# Mutating an antibody Fv against a DUF4440 domain-containing protein

The site on this target, a DUF4440 domain-containing protein from Erysipelotrichales, posed a problem of mixed chemistry. Aromatic and aliphatic side chains from its helices and strands lay among acids, bases and polar loops, so a binder had to cover greasy surface without burying charges that had no partner.

Target sequence: MYNTLLQLEKDFFKISKITDIIWLNDTLHDDFKEIGSSGLVFNKQDTMKALSSLKSNKEIAIYNFEFLNLKLDCWMVHYVTKDKNEMTYRTSIWLKEDRLKIIFHQATKLNGQHTLNES

Starting Fv: VH: QVQLVQSGAEVKKPGSSVKVSCKASGGTLLIYPVSWVRQAPGQGLEWMGWIFQLKGLTNYAQKFQGRVIITADESSNTAYMELNSLKSEDTAVYYCAKSNNPLLALADRDLFGAFDIWGQGTMVTVSS VL: DIVLTQTPLSLPVSLGDQASISCRSSQSLLDIYGNNYLHWYLQKPGQSPKLLIYKASNRASGVPDRFSGSGSGTDFTLKISRVEAEDLGVYFCSQTYNPNSITFGAGTKLELK

In silico complex, binder last:
Amino acid sequence: MYNTLLQLEKDFFKISKITDIIWLNDTLHDDFKEIGSSGLVFNKQDTMKALSSLKSNKEIAIYNFEFLNLKLDCWMVHYVTKDKNEMTYRTSIWLKEDRLKIIFHQATKLNGQHTLNES
Amino acid sequence: QVQLVQSGAEVKKPGSSVKVSCKASGGTLLIYPVSWVRQAPGQGLEWMGWIFQLKGLTNYAQKFQGRVIITADESSNTAYMELNSLKSEDTAVYYCAKSNNPLLALADRDLFGAFDIWGQGTMVTVSS
Amino acid sequence: DIVLTQTPLSLPVSLGDQASISCRSSQSLLDIYGNNYLHWYLQKPGQSPKLLIYKASNRASGVPDRFSGSGSGTDFTLKISRVEAEDLGVYFCSQTYNPNSITFGAGTKLELK
């Protein structure tokens, strides 16, 4: 489960995955909600539209990946991404229905110094 | 590479309106804030407002509130700025400019970055 | 509104000189996450502005490393280590710390002596 959820989170930073409309529709829960570092809120339709319109792939490494089984078929993950000098703390909630689906994501900017262990 | 191409120069009378277009090629405007910035002859740069098309959000500088309308059309990948009740002091070059950060959560990032791509500018002359 | 004061307004140089341009903000542009929302643009004669430096110290794509940005909070500096002919024009600082009221400095004209 750790490696599966880690790979799914990595896939959201891969242009080949996030421009695949079938993959996006199948991976995003119908009630999906996310909040960006900007404070803006996006639903599934917003996120599908936004991600599928990206043209470039960013190499973003995931650090400090942690997961917690909250209950049967429900996991919460936490990790840090770094882009140049900016770090973002990310939280997602995953449900297993017919397949694993992300229902929640939140990105929060990190301040200060943090120890990073690449996952 | 994204390019922004604006509509041609216009000569307007006081009290009229102008609508300037900004068409993007090589990439979408959908997920990037697009600002309008003007420059009067021999003067500096003045921000007028921005649009974030994905969420239908607009924000206008207080000086232009009530006179400026910023819109966008996704199908044509074009943003528009309309300035009403023109005065002679509105004589300027009008630029559109794209933010360098998309406003996303899963794939990124910050609310507002710098303006990395600018249109060529549109001269609007307001004279009687 | 956040006022940006640039000095000098005119900077005469010879090619090959070092150049330094200051931008002072009426309010801190540093957020609680350590980002400085101060950007630098160059406008060459007859052209639209071009981004040089974003968030105080990051060079935009394709910008030569002779350009560097520094500073934090209220005081920012753009440096050119060796001025070339293509660097002549007007330099503007801009802040997006308040995305509801984006502002620019008055500009600094870099010109030949």
């Amino acid at each position: 489960m750790y490696n599966t959820l880690l790979q799914l989170e990595k896939d959201f930073f891969k242009i080949s995955k996030i421009t695949d409309i079938i993959w996006l529709n199948d991976t995003l829960h119908d009630d999906f909600k996310e909040i960006g570092s900007s404070g803006l809120v996006f639903n599934k339709q917003d996120t599908m539209k936004a991600l599928s319109s990206l043209k470039s792939n960013k190499e973003i490494a995931i650090y400090n990946f942690e997961f917690l089984n909250l209950k049967l078929d429900c996991w919460m993950v936490h990790y840090v991404t770094k882009d140049k000098n900016e770090m973002t703390y990310r939280t997602s909630i995953w449900l297993k229905e017919d397949r694993l689906k992300i229902i929640f994501h939140q990105a929060t900017k990190l301040n200060g110094q943090h120890t990073l262990n690449e996952s | 590479q994204v390019q922004l191409v604006q509509s041609g120069a216009e000569v307007k009378k006081p009290g009229s309106s102008v609508k300037v277009s900004c068409k993007a090629s090589g990439g979408t405007l959908l997920i990037y804030p697009v600002s309008w910035v003007r420059q009067a002859p021999g003067q500096g740069l003045e921000w007028m407002g921005w649009i974030f098309q994905l969420k239908g959000l607009t924000n206008y500088a207080q000086k232009f509130q009530g006179r400026v309308i910023i819109t966008a059309d996704e199908s044509s990948n074009t943003a528009y700025m309309e300035l009403n009740s023109l005065k002679s002091e509105d004589t300027a070059v009008y630029y559109c400019a794209k933010s360098n950060n998309p406003l996303l959560a899963l794939a990124d990032r910050d609310l507002f970055g710098a303006f990395d791509i600018w249109g060529q500018g549109t001269m609007v002359t307001v004279s009687s | 509104d956040i006022v940006l004061t640039q000095t000098p307004l005119s900077l005469p140089v010879s090619l090959g000189d070092q150049a330094s341009i200051s931008c002072r903000s009426s309010q801190s542009l540093l957020d609680i996450y350590g980002n400085n929302y101060l950007h630098w643009y160059l406008q060459k004669p007859g052209q639209s502005p071009k981004l040089l430096i974003y968030k105080a110290s990051n060079r935009a794509s394709g910008v030569p490393d002779r350009f560097s940005g520094s500073g934090s909070g209220t005081d920012f500096t753009l440096k050119i280590s060796r001025v070339e002919a293509e660097d002549l024009g007007v330099y503007f600082c801009s802040q997006t710390y308040n995305p509801n009221s984006i502002t620019f400095g008055a500009g600094t004209k870099l010109e030949l002596k």

All structures and outcomes here were computed rather than measured, with each effect judged by comparing predicted interfaces. Binder residues carry HC for the heavy chain or LC for the light chain, and residues without a prefix belong to the target. Numbering runs sequentially along each chain, without an antibody scheme.

In the starting model, CDR-H1 lay against the helix bearing K49 and A50, while CDR-H2 covered L40, F42 and D46. CDR-H3 reached toward F12, F32 and E34, and the light chain met E86, K109 and N111.

## Round 1: HC L106F

After HC L106F, the predicted affinity for the target was higher, and the variant became the working design. The leucine in CDR-H3 had rested against F12, F32, E34, L51 and H105. Phenylalanine kept F12, L51 and H105 and reached F13 and I102 in place of the others. Its backbone still hydrogen-bonded to E34, though no longer to R90.

Elsewhere, HC L57 gained contact with L40, and HC L104 with L51. The larger ring probably filled this aromatic-rich pocket more completely.

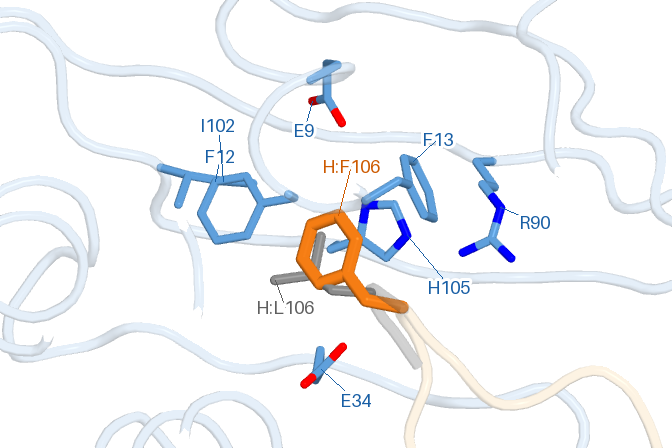
HC L106F, with the old side chain in gray, the new one in orange, and target residues including F12, F13, I102 and H105 in blue. Each close-up shows one of several predicted models, with close polar atoms joined by dashes; only those that persist from model to model count as bonds in the text.

## Round 2: HC L103V

Against the target, the HC L103V variant was predicted to perform on par with the working design, and it was not kept. Leucine at this CDR-H3 position had leaned on L40, whereas the shorter valine only grazed S38, L40 and F42. HC L104 also lost L51. Apparently neither of these packing contacts contributed much.

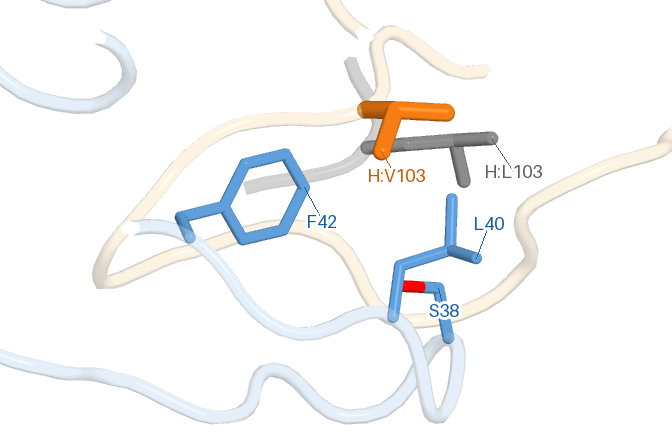
HC L103V beside target S38, L40 and F42.

## Round 3: HC K55N

With HC K55N, computed binding went down, so lysine stayed. From CDR-H2, it had lain along F42 and D46, hydrogen-bonded to the V41 backbone and formed a salt bridge with D46. Asparagine made no lasting contact with the target. It presumably lacked both the reach and the positive charge that suited this spot.

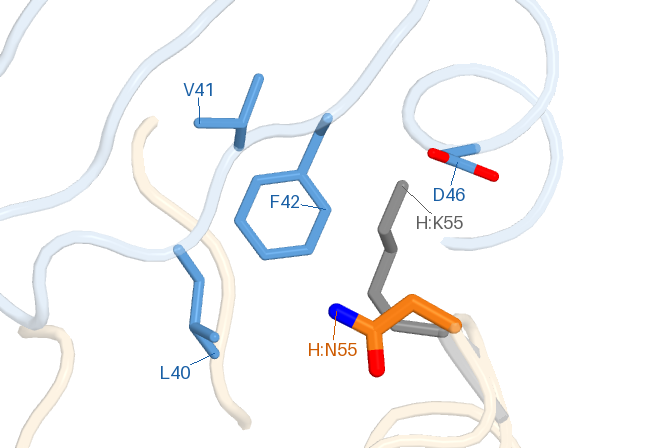
HC K55N with target L40, V41, F42 and D46.

## Round 4: HC A105P

The predicted effect of HC A105P was much stronger binding, and the mutation was carried forward. Alanine in CDR-H3 had touched E34 and made a backbone hydrogen bond to R90. Proline gave up that bond but fitted against E34, F42 and T47.

The neighbors adjusted as well. HC L54 gained A50, HC L104 moved from A50 to L54, and HC F106 picked up F32, while HC I31 lost L54 and HC L57 lost L40. Proline adds a compact nonpolar ring and restricts the backbone, so it may have both filled the space and steadied the loop.

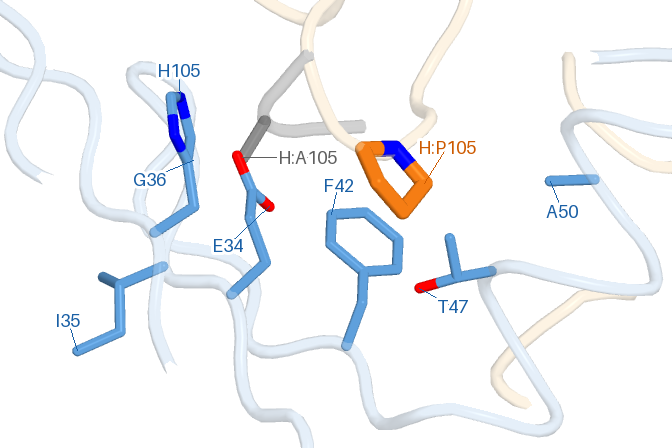
HC A105P among target E34, F42, T47 and A50.

## Round 5: LC A60Y

Once LC A60Y was made, the modelled interaction remained about as strong as before, and the working design kept its alanine. Neither residue at this CDR-L2 position engaged the target consistently, so the added ring seemed to have nothing to work against.

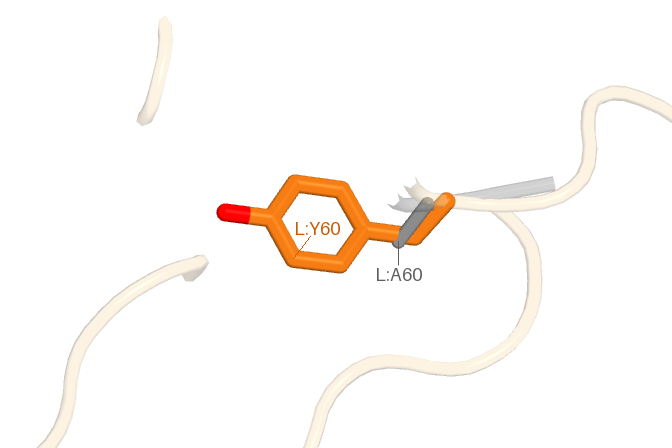
LC A60Y, with no target residue near enough to be drawn.

## Round 6: HC P105N

After HC P105N, the predicted affinity was far lower, and proline was retained. Asparagine touched and hydrogen-bonded to E34 and restored the backbone bond to R90, but it gave up F42 and T47. Farther along the loop, HC R109 lost its backbone bond with S38 and its packing against E86. The new hydrogen bonds apparently could not repay the loss of proline's fit, even with HC D108 no longer near the like-charged E34.

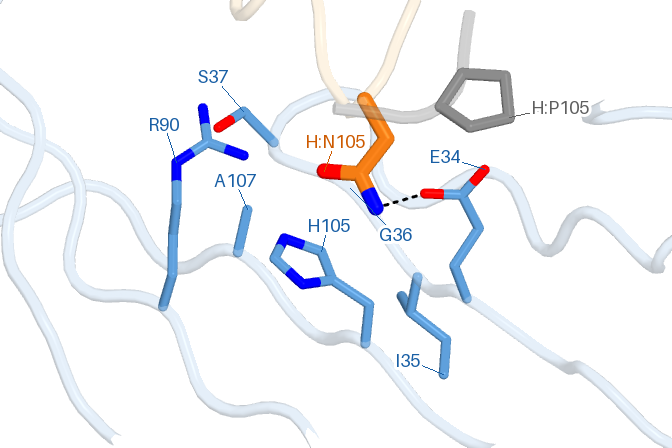
HC P105N near target E34, G36, R90 and H105.

## Round 7: HC F106L

The HC F106L variant performed worse than the working design in the predictions, and it was dropped. By now phenylalanine lay against F12, F13, F32 and H105. Leucine met F12, E34 and H105, and HC P105 shifted from E34 toward A50. Both residues made backbone bonds to E34 and R90, which suggested that the difference lay in how well the side chain covered the aromatic pocket.

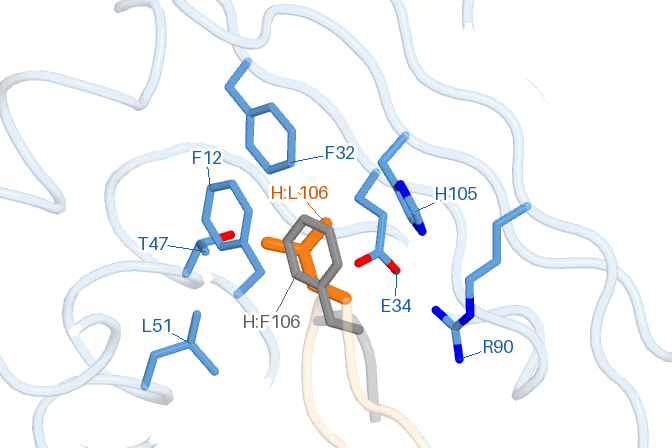
HC F106L with target F12, F32, E34 and H105.

## Round 8: HC A107G + HC R109D + HC F112N

With HC A107G + HC R109D + HC F112N, predicted binding went up, and all three CDR-H3 mutations entered the working design. The arginine had been well connected, with a salt bridge to E86 and hydrogen bonds to S38, M87, T88 and K109. Aspartate instead settled against G36 and S38, hydrogen-bonding to the backbones of S37 and S38 and to the S38 side chain. A short carboxylate is well suited to such a loop of amides and hydroxyls.

HC G107 just brushed F13 and R90, where alanine had made no stable contact, and HC position 112 stayed clear of the target. HC L104 and HC P105 gained A50 as HC L54 lost it, HC F106 gained T47 but lost its bond to R90, and HC D108 left the vicinity of E34. The aspartate showed the most visible change, but no single mutation could be given the credit.

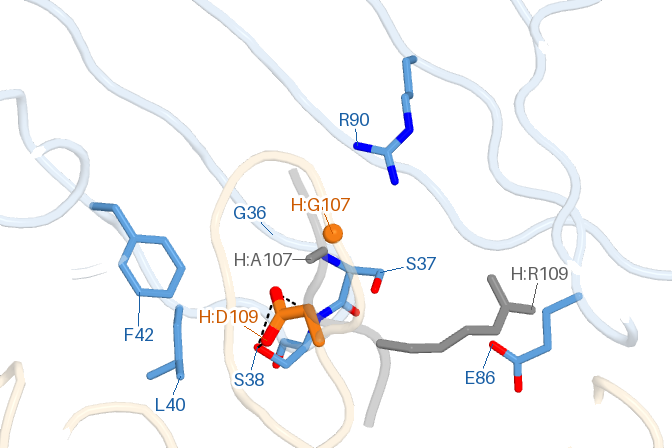
HC R109D and HC A107G with target G36, S37, S38, E86 and R90.

## Round 9: HC P105T

The expected effect of HC P105T was much weaker binding, so it was set aside. Threonine still met E34, F42 and T47, missing only A50. HC F106 lost T47 and HC L111 lost S38, while HC D108 gained a salt bridge with R90. These modest changes hardly explained so large a drop, which hinted that proline's hold on the backbone mattered.

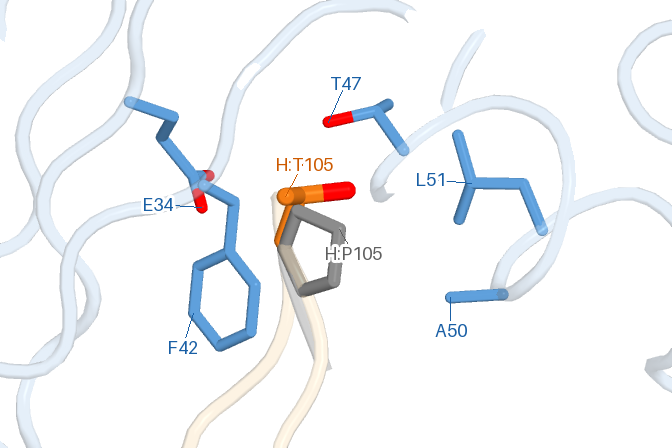
HC P105T among target E34, F42, T47, A50 and L51.

## Round 10: HC I31W

Once HC I31W was made, the predicted interaction held at about the same strength, and isoleucine stayed. In CDR-H1 it had touched only A50, whereas tryptophan spread over A50, S53 and L54. Framework residue HC E74 gained packing against K49, but HC L104 lost A50. The bigger ring may have redistributed contact along the helix without improving the fit.

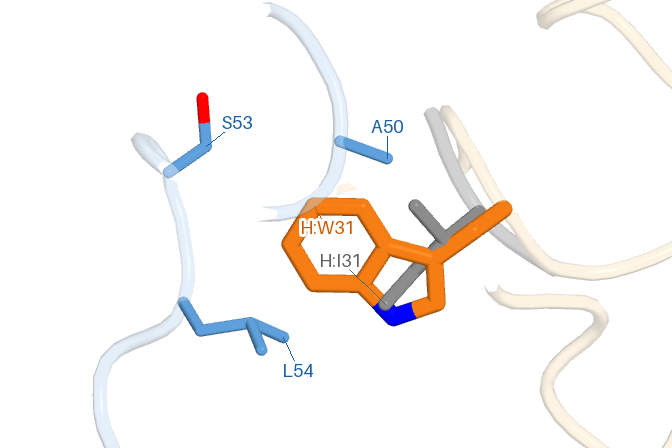
HC I31W beside target A50, S53 and L54.

## Round 11: HC P105A

After HC P105A, the computed affinity was lower, and the reversion was not kept. Alanine held on to E34 and recovered the backbone bond to R90, but F42, T47 and A50 slipped out of reach, and HC F106 lost T47. This agreed with round 4, now in a loop carrying further mutations.

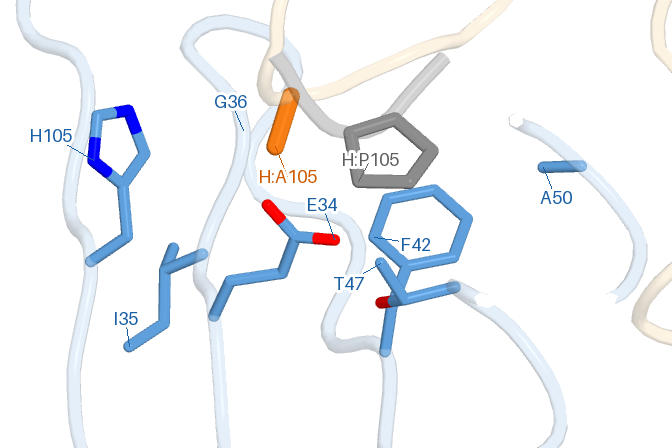
HC P105A with target E34, F42, T47 and A50.

## Round 12: HC K55H + HC L57W + HC G107D

The variant carrying HC K55H + HC L57W + HC G107D was predicted to perform far worse than the working design, and it was discarded. In CDR-H2, histidine preserved the V41 backbone bond and the F42 contact but lost D46, salt bridge included. Tryptophan rested on L40, which leucine had only skimmed.

In CDR-H3, the new aspartate paired with K58 and HC D108 met T88. However, HC D109 lost G36 and its bond to the S37 backbone, and HC F106 lost T47. Either the missing D46 salt bridge, as in round 3, or the disturbed loop could have been responsible, since the mutations were not tested separately.

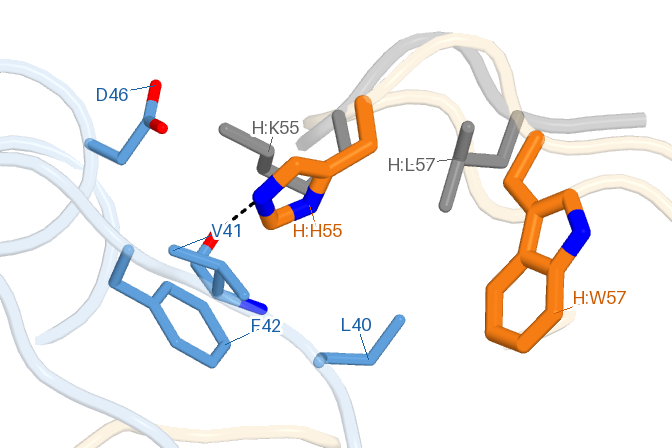
HC K55H and HC L57W with target L40, V41, F42 and D46.

## Round 13: HC P105F

With HC P105F, modelled binding fell sharply, and proline again stayed. Phenylalanine kept T47 and reached F12 but abandoned E34, F42 and A50. HC F106 lost F32 and T47, and HC L111 lost S38, although HC D110 gained a salt bridge with K109. The bulky ring probably competed with its neighbor for the same pocket.

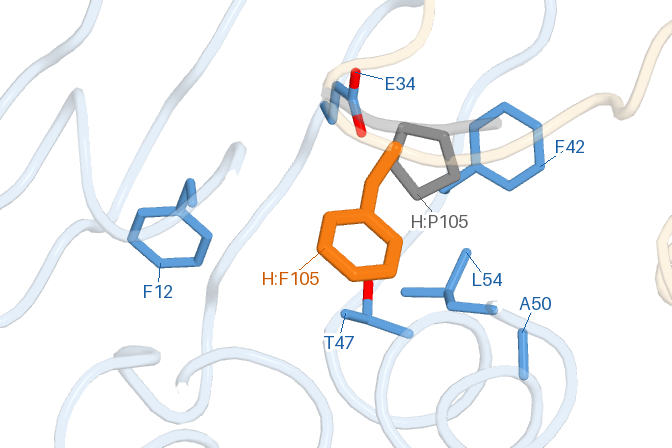
HC P105F among target F12, E34, F42, T47 and A50.

## Round 14: HC F106M

The predicted effect of HC F106M was neither stronger nor weaker binding, so phenylalanine remained. Methionine kept F12, F32, I102 and H105, let go of F13 and T47, and made a backbone bond to E34. HC L54 gained A50, HC L104 gained L51 and the HC G107 backbone bonded to R90, while HC P105 lost E34. A long, flexible nonpolar side chain could apparently stand in for the aromatic ring.

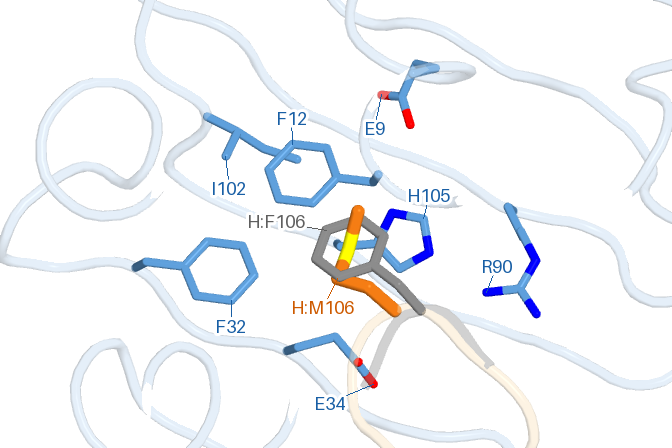
HC F106M with target F12, F32, E34, I102 and H105.

## The final design: HC A105P + HC L106F + HC A107G + HC R109D + HC F112N

The best design overall was the one from round 8. It was predicted to bind far better than the starting Fv, and its interface was modelled with confidence.

Final Fv: VH: QVQLVQSGAEVKKPGSSVKVSCKASGGTLLIYPVSWVRQAPGQGLEWMGWIFQLKGLTNYAQKFQGRVIITADESSNTAYMELNSLKSEDTAVYYCAKSNNPLLPFGDDDLNGAFDIWGQGTMVTVSS VL: DIVLTQTPLSLPVSLGDQASISCRSSQSLLDIYGNNYLHWYLQKPGQSPKLLIYKASNRASGVPDRFSGSGSGTDFTLKISRVEAEDLGVYFCSQTYNPNSITFGAGTKLELK

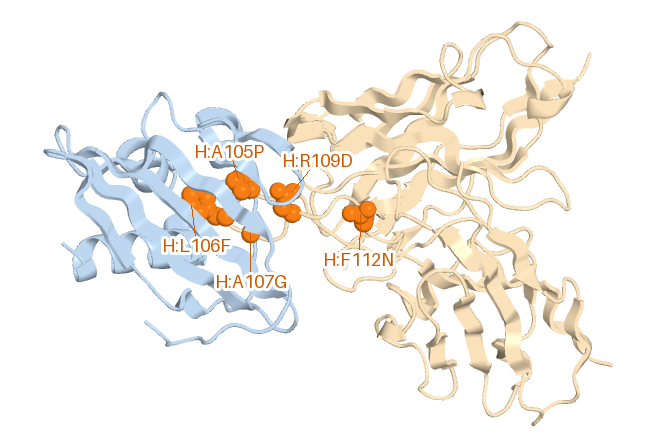
The whole final complex, with the target in pale blue, the binder in pale orange and the side chains that differ from the start as orange spheres.

## What this target wants from a binder

The predictions favored a nonpolar pair in CDR-H3. Proline at HC 105, seated against E34, F42, T47 and A50, outperformed every alternative tried. Beside it, HC 106 needed a hydrophobic side chain with enough reach for the pocket around F12, F32, I102 and H105. Phenylalanine and methionine served about equally, and leucine less well.

Around that core, the models favored lysine at HC 55, paired with D46. They also favored HC G107, HC D109 and HC N112 as a set, with the aspartate bonded to the loop at S37 and S38.

The changes to avoid were alanine and especially asparagine, threonine or phenylalanine at HC 105, asparagine at HC 55, and the combination HC K55H + HC L57W + HC G107D. Extra bulk at HC 31 or LC 60 and a shorter side chain at HC 103 made little predicted difference. New hydrogen bonds or salt bridges did not rescue predicted binding in any variant that gave up the proline.